Predicted effects of mutations in a minibinder against a Percomorphaceae galectin

Target, a galectin from Percomorphaceae (possibly one domain of it): MSDSINKQTQGGKTALQMNSVFLCNYNSGQPATNPTWPGGQPAANPTWPGGQPAANPTWPGGQPATNPTWPGGNPSQPAAPQNSLVVPYKQTLPQGIYDKLLITIAGTIKPNAKMITLDFLAGNDLAFHFNPRFNEDGKKVIVRNSCVSTKWGKEERELQQFPFVQGQPFEMKILCTNNEFKVAINNSHLLEFKHRFTNLRAINVLHIYNDLTLSNVQMQTLS

Starting minibinder, 64 residues: MSGLTPLERLEAIHFTRVQIGQTQSKLDRIAKRPNPGSRANVREARRARRRLARLQRRLAALLA

Predicted structure:
Amino acid sequence: MSDSINKQTQGGKTALQMNSVFLCNYNSGQPATNPTWPGGQPAANPTWPGGQPAANPTWPGGQPATNPTWPGGNPSQPAAPQNSLVVPYKQTLPQGIYDKLLITIAGTIKPNAKMITLDFLAGNDLAFHFNPRFNEDGKKVIVRNSCVSTKWGKEERELQQFPFVQGQPFEMKILCTNNEFKVAINNSHLLEFKHRFTNLRAINVLHIYNDLTLSNVQMQTLS
Amino acid sequence: MSGLTPLERLEAIHFTRVQIGQTQSKLDRIAKRPNPGSRANVREARRARRRLARLQRRLAALLA
């Protein structure tokens, strides 16, 4: 039975009567090429701006910069309660996203995780949907998309390696630039997502949810 | 719907739209399988369409 696909596409006229069903049209995207990182990092094996030691704030009272633990907050505060990082987690970004904003997220993937999700929101618009899935039809995939003006854009799915491991800790860095989000996992570059929603200052909420726990969420502006 | 703060309602709208998108994507994937008309694939697509209808009703209620 050749051309059975044509029968399904002929039924596409119902798209108008199913307006809410087709608010988000799915498309395939082109893969990202070798990204550049601030500070001249090589594209094949980039080191992230600030590195692991830059994520550790200095201790008050003369603790060396090599102190392996931070007590859950900056040195001028007591440790934050653990429930402040409860998933589903919401982070307000008071100035939106902007060039050289670095977001660092540390946590642990649950042992039987089905998926994790990070969403960057501008009101009702979903500027960047980042959705690792541990078993989509037997495959580990990372779906990236947007939902702007009630329309889902083209799914981007190209992936060299899936870096998340069920039951294991991870560190994610998201570097915002004028042109894209750059994502690294465990100090290894993963992917870029070019901005589709271009009013960057309006992208002012980060949601993190599904099958993970969080141990740290930090924002910093790189110089 | 009743009893939600404005922020909780916005979050519910957001999560419902994500679930709708995932369900639409699943229907698109089923349609692209080698044997989309098989019994198993037709049944899976039917369940996904029912879920989609429920989510669309929920979204409509949240927007009202």

The site lay across target strands bearing K90, D119, L121, L126, H129, N131, R133, C147, H207 and Y209, with loops contributing M115, N124, E136, D137, T150, W152, E155 and R157, among others. The starting binder met this surface mainly through helix 1.

All structures, and all effects on binding in this ranked series of variants, were computed with a model rather than measured. Each step mutated the parent sequence, the best binder up to that point. Mutated residues belong to the binder, and their contact partners to the target.

Step 1. Q22→H was predicted to improve binding. The glutamine, in helix 1, had only grazed M115, H129, N131 and R133, whereas the histidine hydrogen-bonded to H129, N131 and R133 in a shifted pose. Its rigid ring, able to donate and accept hydrogen bonds, probably suited this polar patch. The mutation was carried forward.

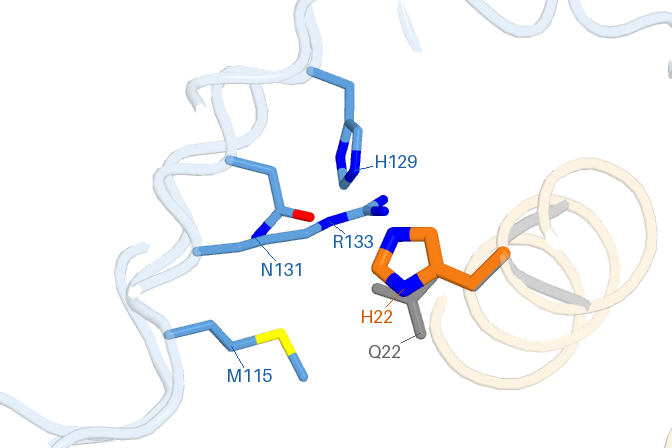
Q22→H with target M115, H129, N131 and R133, showing the old side chain in gray, the new one in orange and target residues in blue. In every panel, a dashed line is a polar contact in that particular model; the discussion ignores those that don't recur across predictions.

Step 2. R9→K left predicted affinity about the same. The pose shifted, but neither side chain made a lasting contact from this helix 1 position. The parent sequence was kept.

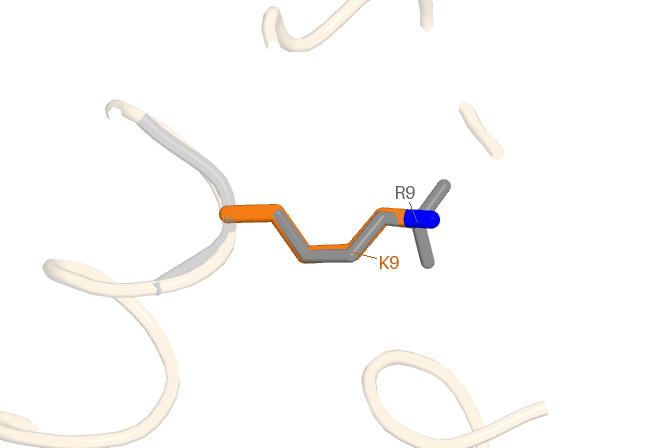
R9→K, with no target residue near enough to draw.

Step 3. With H22→D and L62→M together, predicted affinity decreased sharply. Aspartate lost the histidine's hydrogen bonds to H129, N131 and R133, and the binder adopted a different pose. Position 62, in helix 2, engaged the target in neither form, so H22→D was the likelier cause, although it was not tested alone. Both mutations were dropped.

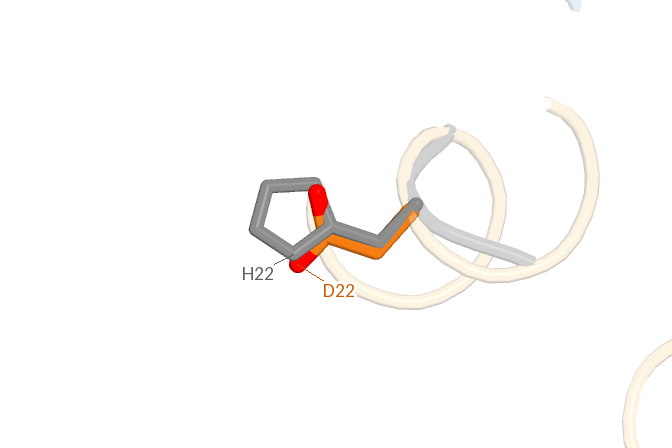
H22→D, with no target residue within drawing range.

Step 4. S25→N was predicted to impair binding severely. The serine in helix 1 had hydrogen-bonded to E155, and asparagine kept that partner while adding R133, so the contacts did not explain the loss. The accompanying shift in pose may mean that the larger side chain was hard to accommodate. Serine was retained.

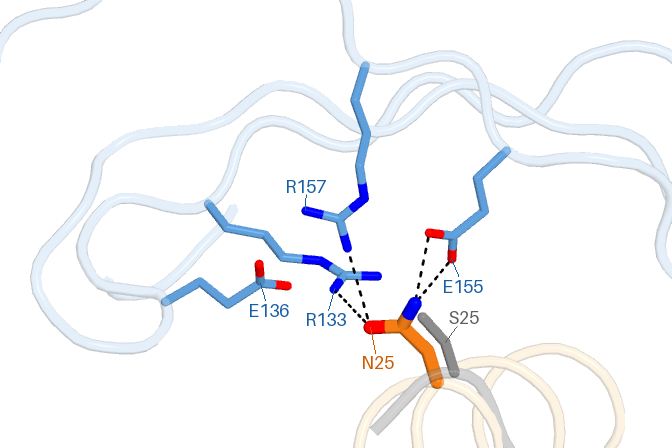
S25→N among target R133, E136, E155 and R157.

Step 5. The R29→K variant was predicted to bind far worse. The arginine in helix 1 had rested against E136 and formed salt bridges with E136 and D137, despite the nearby positive charges of target R133 and R157. The variant could not be placed reliably, leaving the lysine's contacts unknown, but the result suggested that positive charge alone was insufficient. It was discarded.

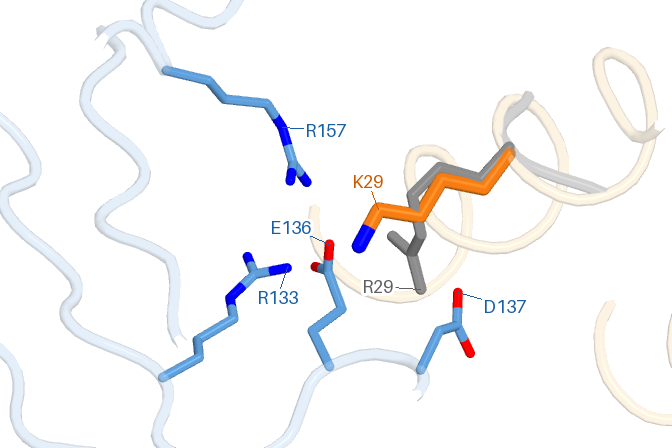
R29→K laid onto the parent's pose, with target R133, E136, D137 and R157.

Step 6. L63→E made little difference to predicted binding. Neither residue, near the end of helix 2, held a steady contact with the target. The pose shifted, and the mutation was not adopted.

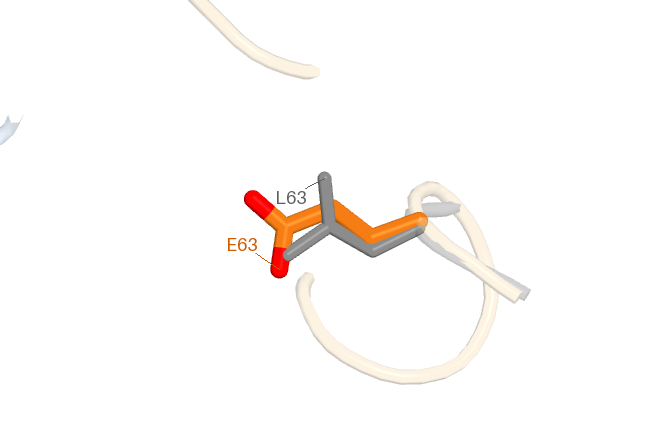
L63→E, with no target residue close enough to appear.

Step 7. Predicted affinity increased with L10→Q and Q24→E, both in helix 1. Before and after, position 10 only brushed G123 and N124, and position 24 only brushed W152. The pose shifted, and binder R17 lost its hydrogen bond to the backbone of target N124. These contacts did not account for the gain, and neither mutation could be credited separately. Both entered the parent sequence.

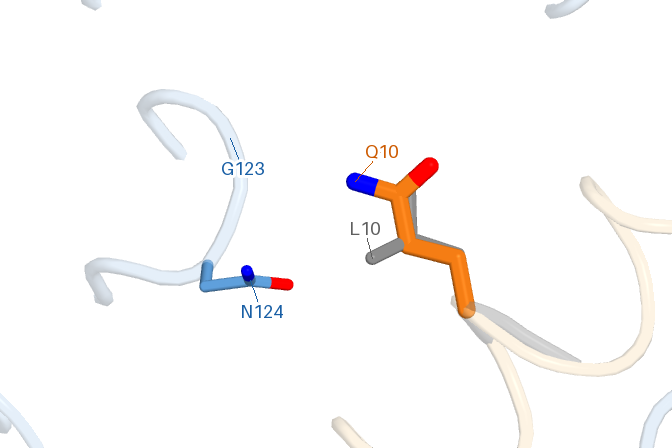
L10→Q beside target G123 and N124.

Step 8. E11→F combined with H14→R was predicted to impair binding greatly. In helix 1, E11 had formed a salt bridge with K90 and lain against W59, while H14 had hydrogen-bonded to D119 and nestled against L121 and L126. In the variant's different pose, phenylalanine lay on H207, and arginine touched L121 and hydrogen-bonded to the G123 backbone. Losing the polar pairings with K90 and D119 plausibly mattered, but the two effects were not separated. Neither mutation was kept.

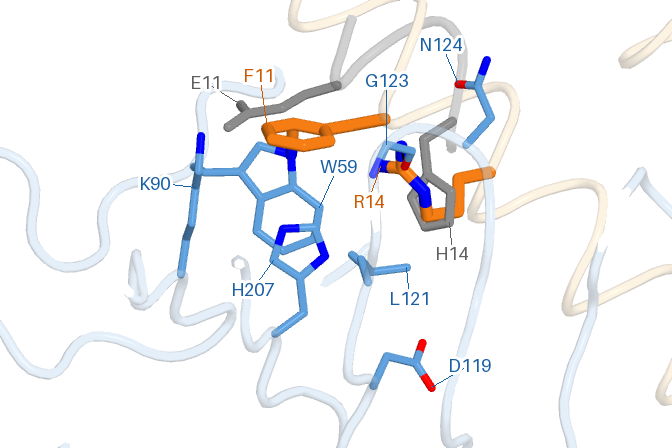
H14→R and E11→F with target W59, K90, D119, L121, G123, N124 and H207.

Step 9. The R58→H variant was predicted to bind about as well as the parent sequence, which stood. The arginine in helix 2 had no stable partner, and histidine only just reached M18. Binder E11 left target W59 as the pose shifted, at no evident cost.

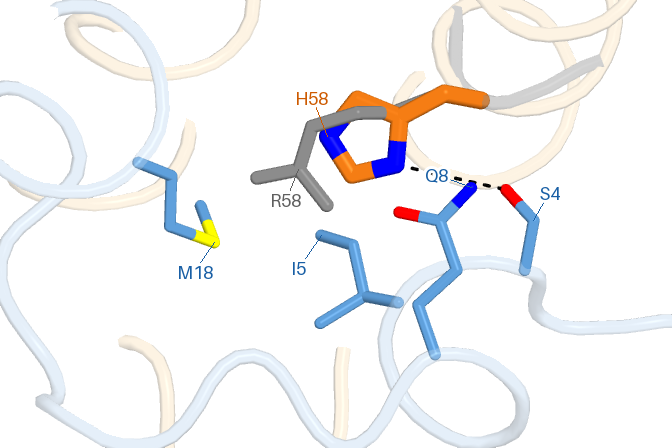
R58→H near target S4, I5, Q8 and M18.

Step 10. Predicted affinity decreased with Q19→L and H22→S. Position 19, in helix 1, had no consistent contact before or after. Serine at 22 merely skimmed R133, probably being too short to maintain the histidine's hydrogen bonds to H129, N131 and R133. That loss was the more plausible explanation, though it was not isolated. Binder R17 regained its bond to the target N124 backbone, but the pair was set aside.

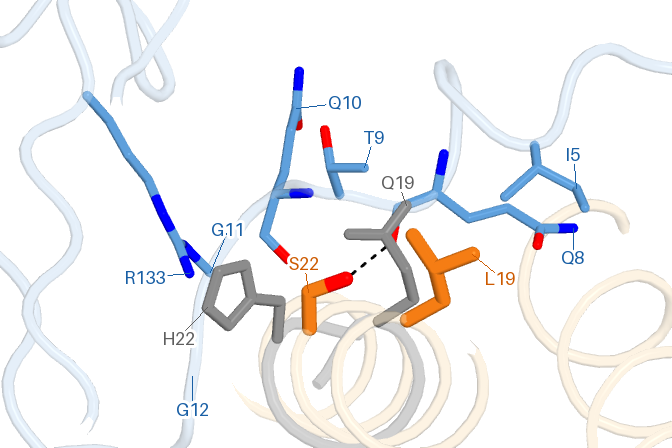
H22→S and Q19→L with target R133, I5 and Q8 through G12.

Step 11. L7→E had no appreciable effect on predicted affinity. The leucine in helix 1 had lightly touched K90. Glutamate, despite its complementary charge, formed no lasting contact in the shifted pose and was not retained.

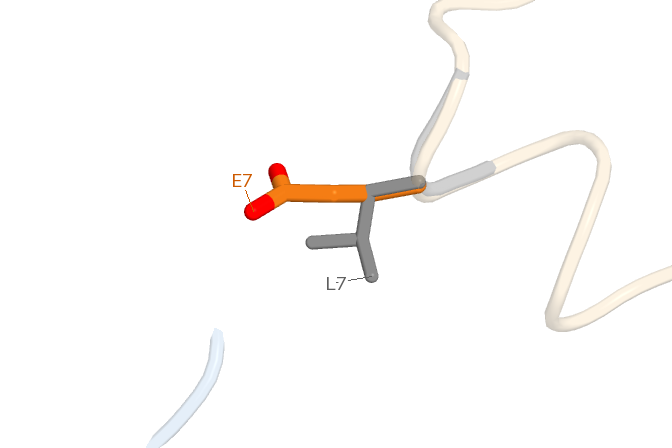
L7→E, with no target residue near enough to show.

Step 12. R29→K, now made in the updated parent sequence, was again predicted to impair binding severely. This time lysine was modelled against E136, with the salt bridges to E136 and D137 preserved. However, the pose shifted, binder H22 lost its hydrogen bond to target R133, and binder E11 left target W59. Arginine's longer reach and broad guanidinium group may have positioned the helix in a way that lysine could not. R29 stayed.

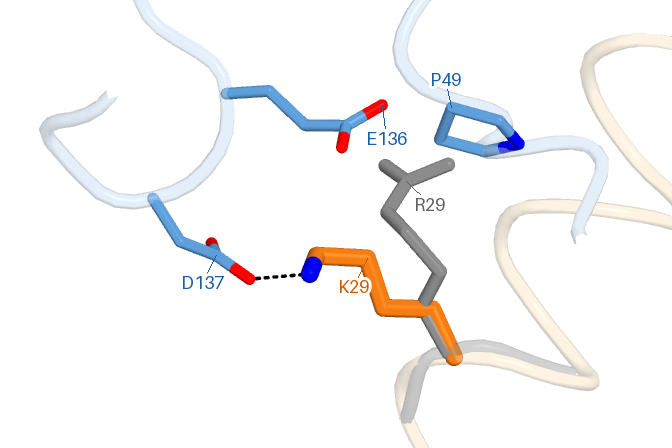
R29→K with target P49, E136 and D137.

Step 13. A variant carrying L4→I and R29→E was predicted to bind far worse. No reliable pose was obtained. L4, in a loop, had held no steady contact, whereas R29 had paired with E136 and D137. Glutamate would be expected to repel that acidic pair as well as lacking arginine's shape, making it the likelier cause. Both mutations were discarded.

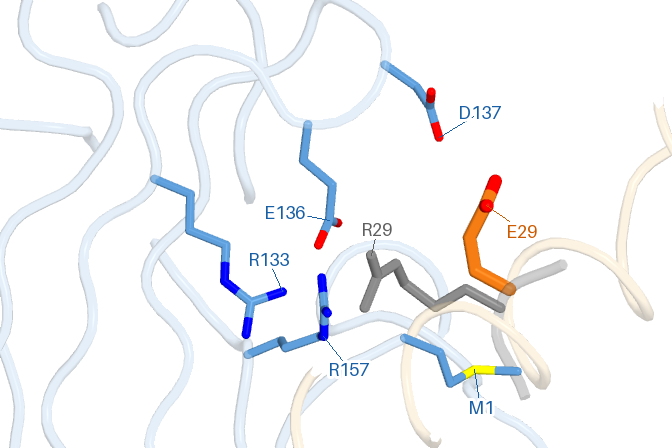
R29→E with target M1, R133, E136, D137 and R157.

Step 14. After R58→N, predicted affinity was essentially unchanged. Neither side chain engaged the target steadily. As in step 9, the pose shifted and binder E11 lost target W59, suggesting that this contact contributed little. The parent sequence was kept.

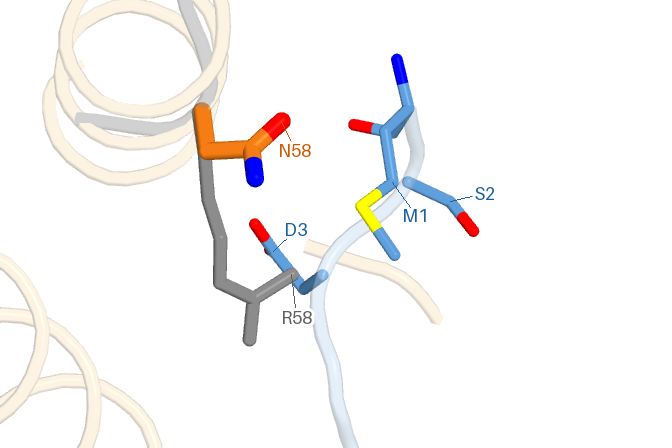
R58→N near target M1, S2 and D3.

Step 15. The R17→L variant was predicted to bind better. This helix 1 position kept its backbone hydrogen bond to W152, and leucine added packing against C147 and T150. In the shifted pose, binder I13 met target N124, and binder H14 reached target H207 and Y209. Meanwhile, binder E11 and V18 lost their packing with target W59 and W152, respectively, and binder H22 lost its hydrogen bond to target H129. A compact nonpolar side chain probably fitted the surface by C147 better than a long charged one. The mutation was carried forward.

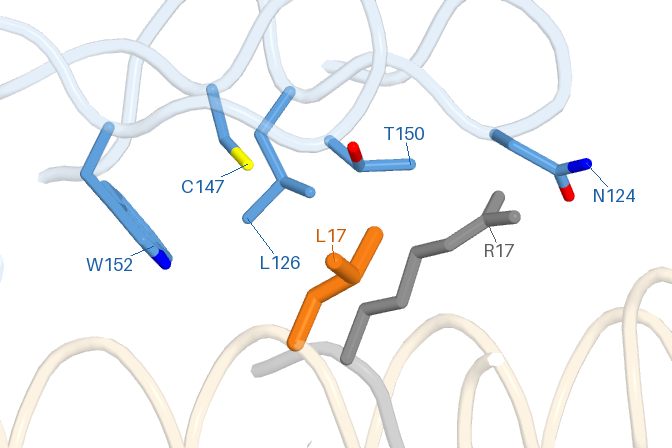
R17→L among target N124, L126, C147, T150 and W152.

Step 16. H22→E with K26→L was predicted to leave binding about the same. In this parent, H22 lay against M115 and hydrogen-bonded to R133, and glutamate only grazed both. Position 26, in helix 1, had no steady partner in either form. The contrast with steps 3 and 10 might reflect a smaller role for H22 after step 15, glutamate's greater length than aspartate or serine, or compensation by K26→L. Neither mutation was adopted.

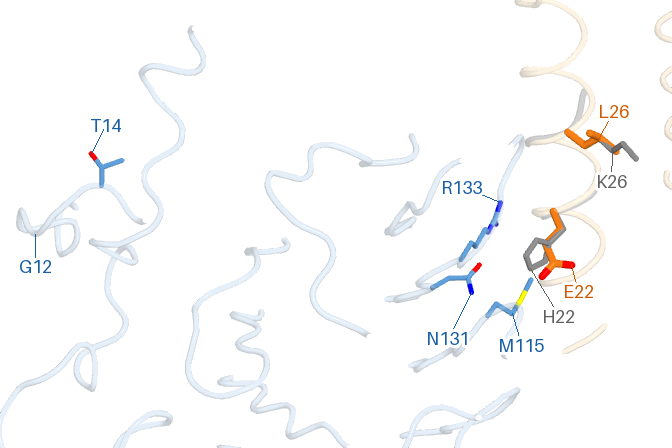
H22→E and K26→L with target G12, T14, M115, N131 and R133.

Step 17. Q19→F brought no clear change in predicted affinity. Glutamine had lacked a stable contact, and phenylalanine settled against S4 in a shifted pose. This contact near the target's N terminus apparently added little, and the parent sequence stood.

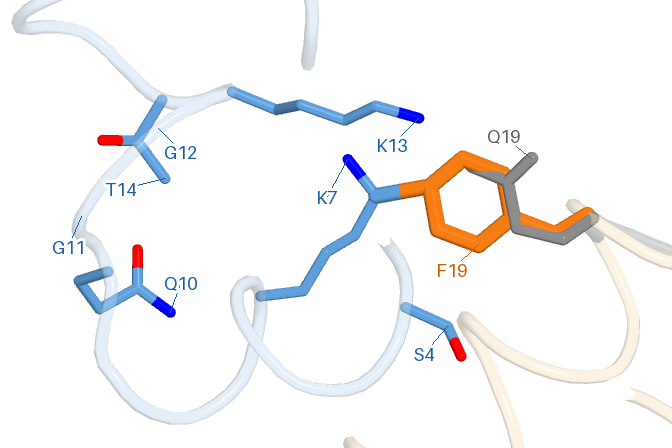
Q19→F near target S4, K7 and Q10 through T14.

The best design overall came from step 15: MSGLTPLERQEAIHFTLVQIGHTESKLDRIAKRPNPGSRANVREARRARRRLARLQRRLAALLA

It carried L10→Q, R17→L, Q22→H and Q24→E, had a confidently modelled interface, and was predicted to bind far better than the starting binder.

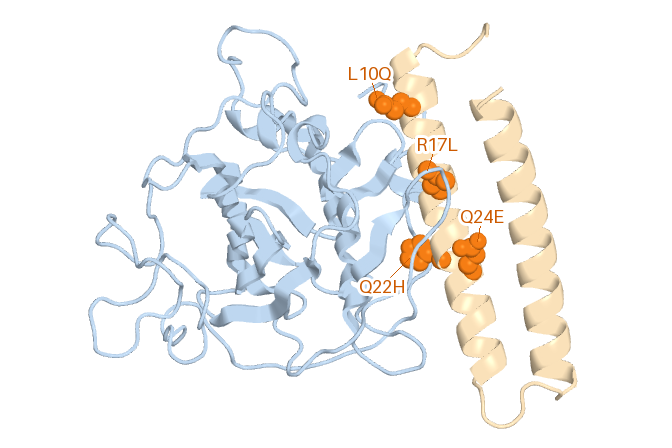
The final complex, with the target in pale blue, the binder in pale orange and side chains that differ from the start as orange spheres.

For this target, the predictions favored an interface carried by helix 1. Near one end, binder E11 paired with target K90, and binder H14 hydrogen-bonded to target D119 amid L121, L126, H207 and Y209. In the middle, they favored leucine at 17, packed against target C147 and T150, and histidine at 22, hydrogen-bonded to target R133, although glutamate there was tolerated alongside K26→L. Farther along, they favored a small serine at 25, bonded to target E155 and R157, and specifically arginine at 29, facing target E136 and D137. Binder Q10 and E24 were favored as a pair, for unclear reasons. Binder I13 and L59 also packed against the target but were never varied.

The changes to avoid, by the same predictions, were replacing R29 even with lysine, enlarging S25 to asparagine, exchanging E11 and H14 together for phenylalanine and arginine, and probably shortening residue 22 to aspartate or serine. Single mutations at binder positions 7, 9, 19, 58 and 63, where the parent had little or no target contact, offered no predicted advantage.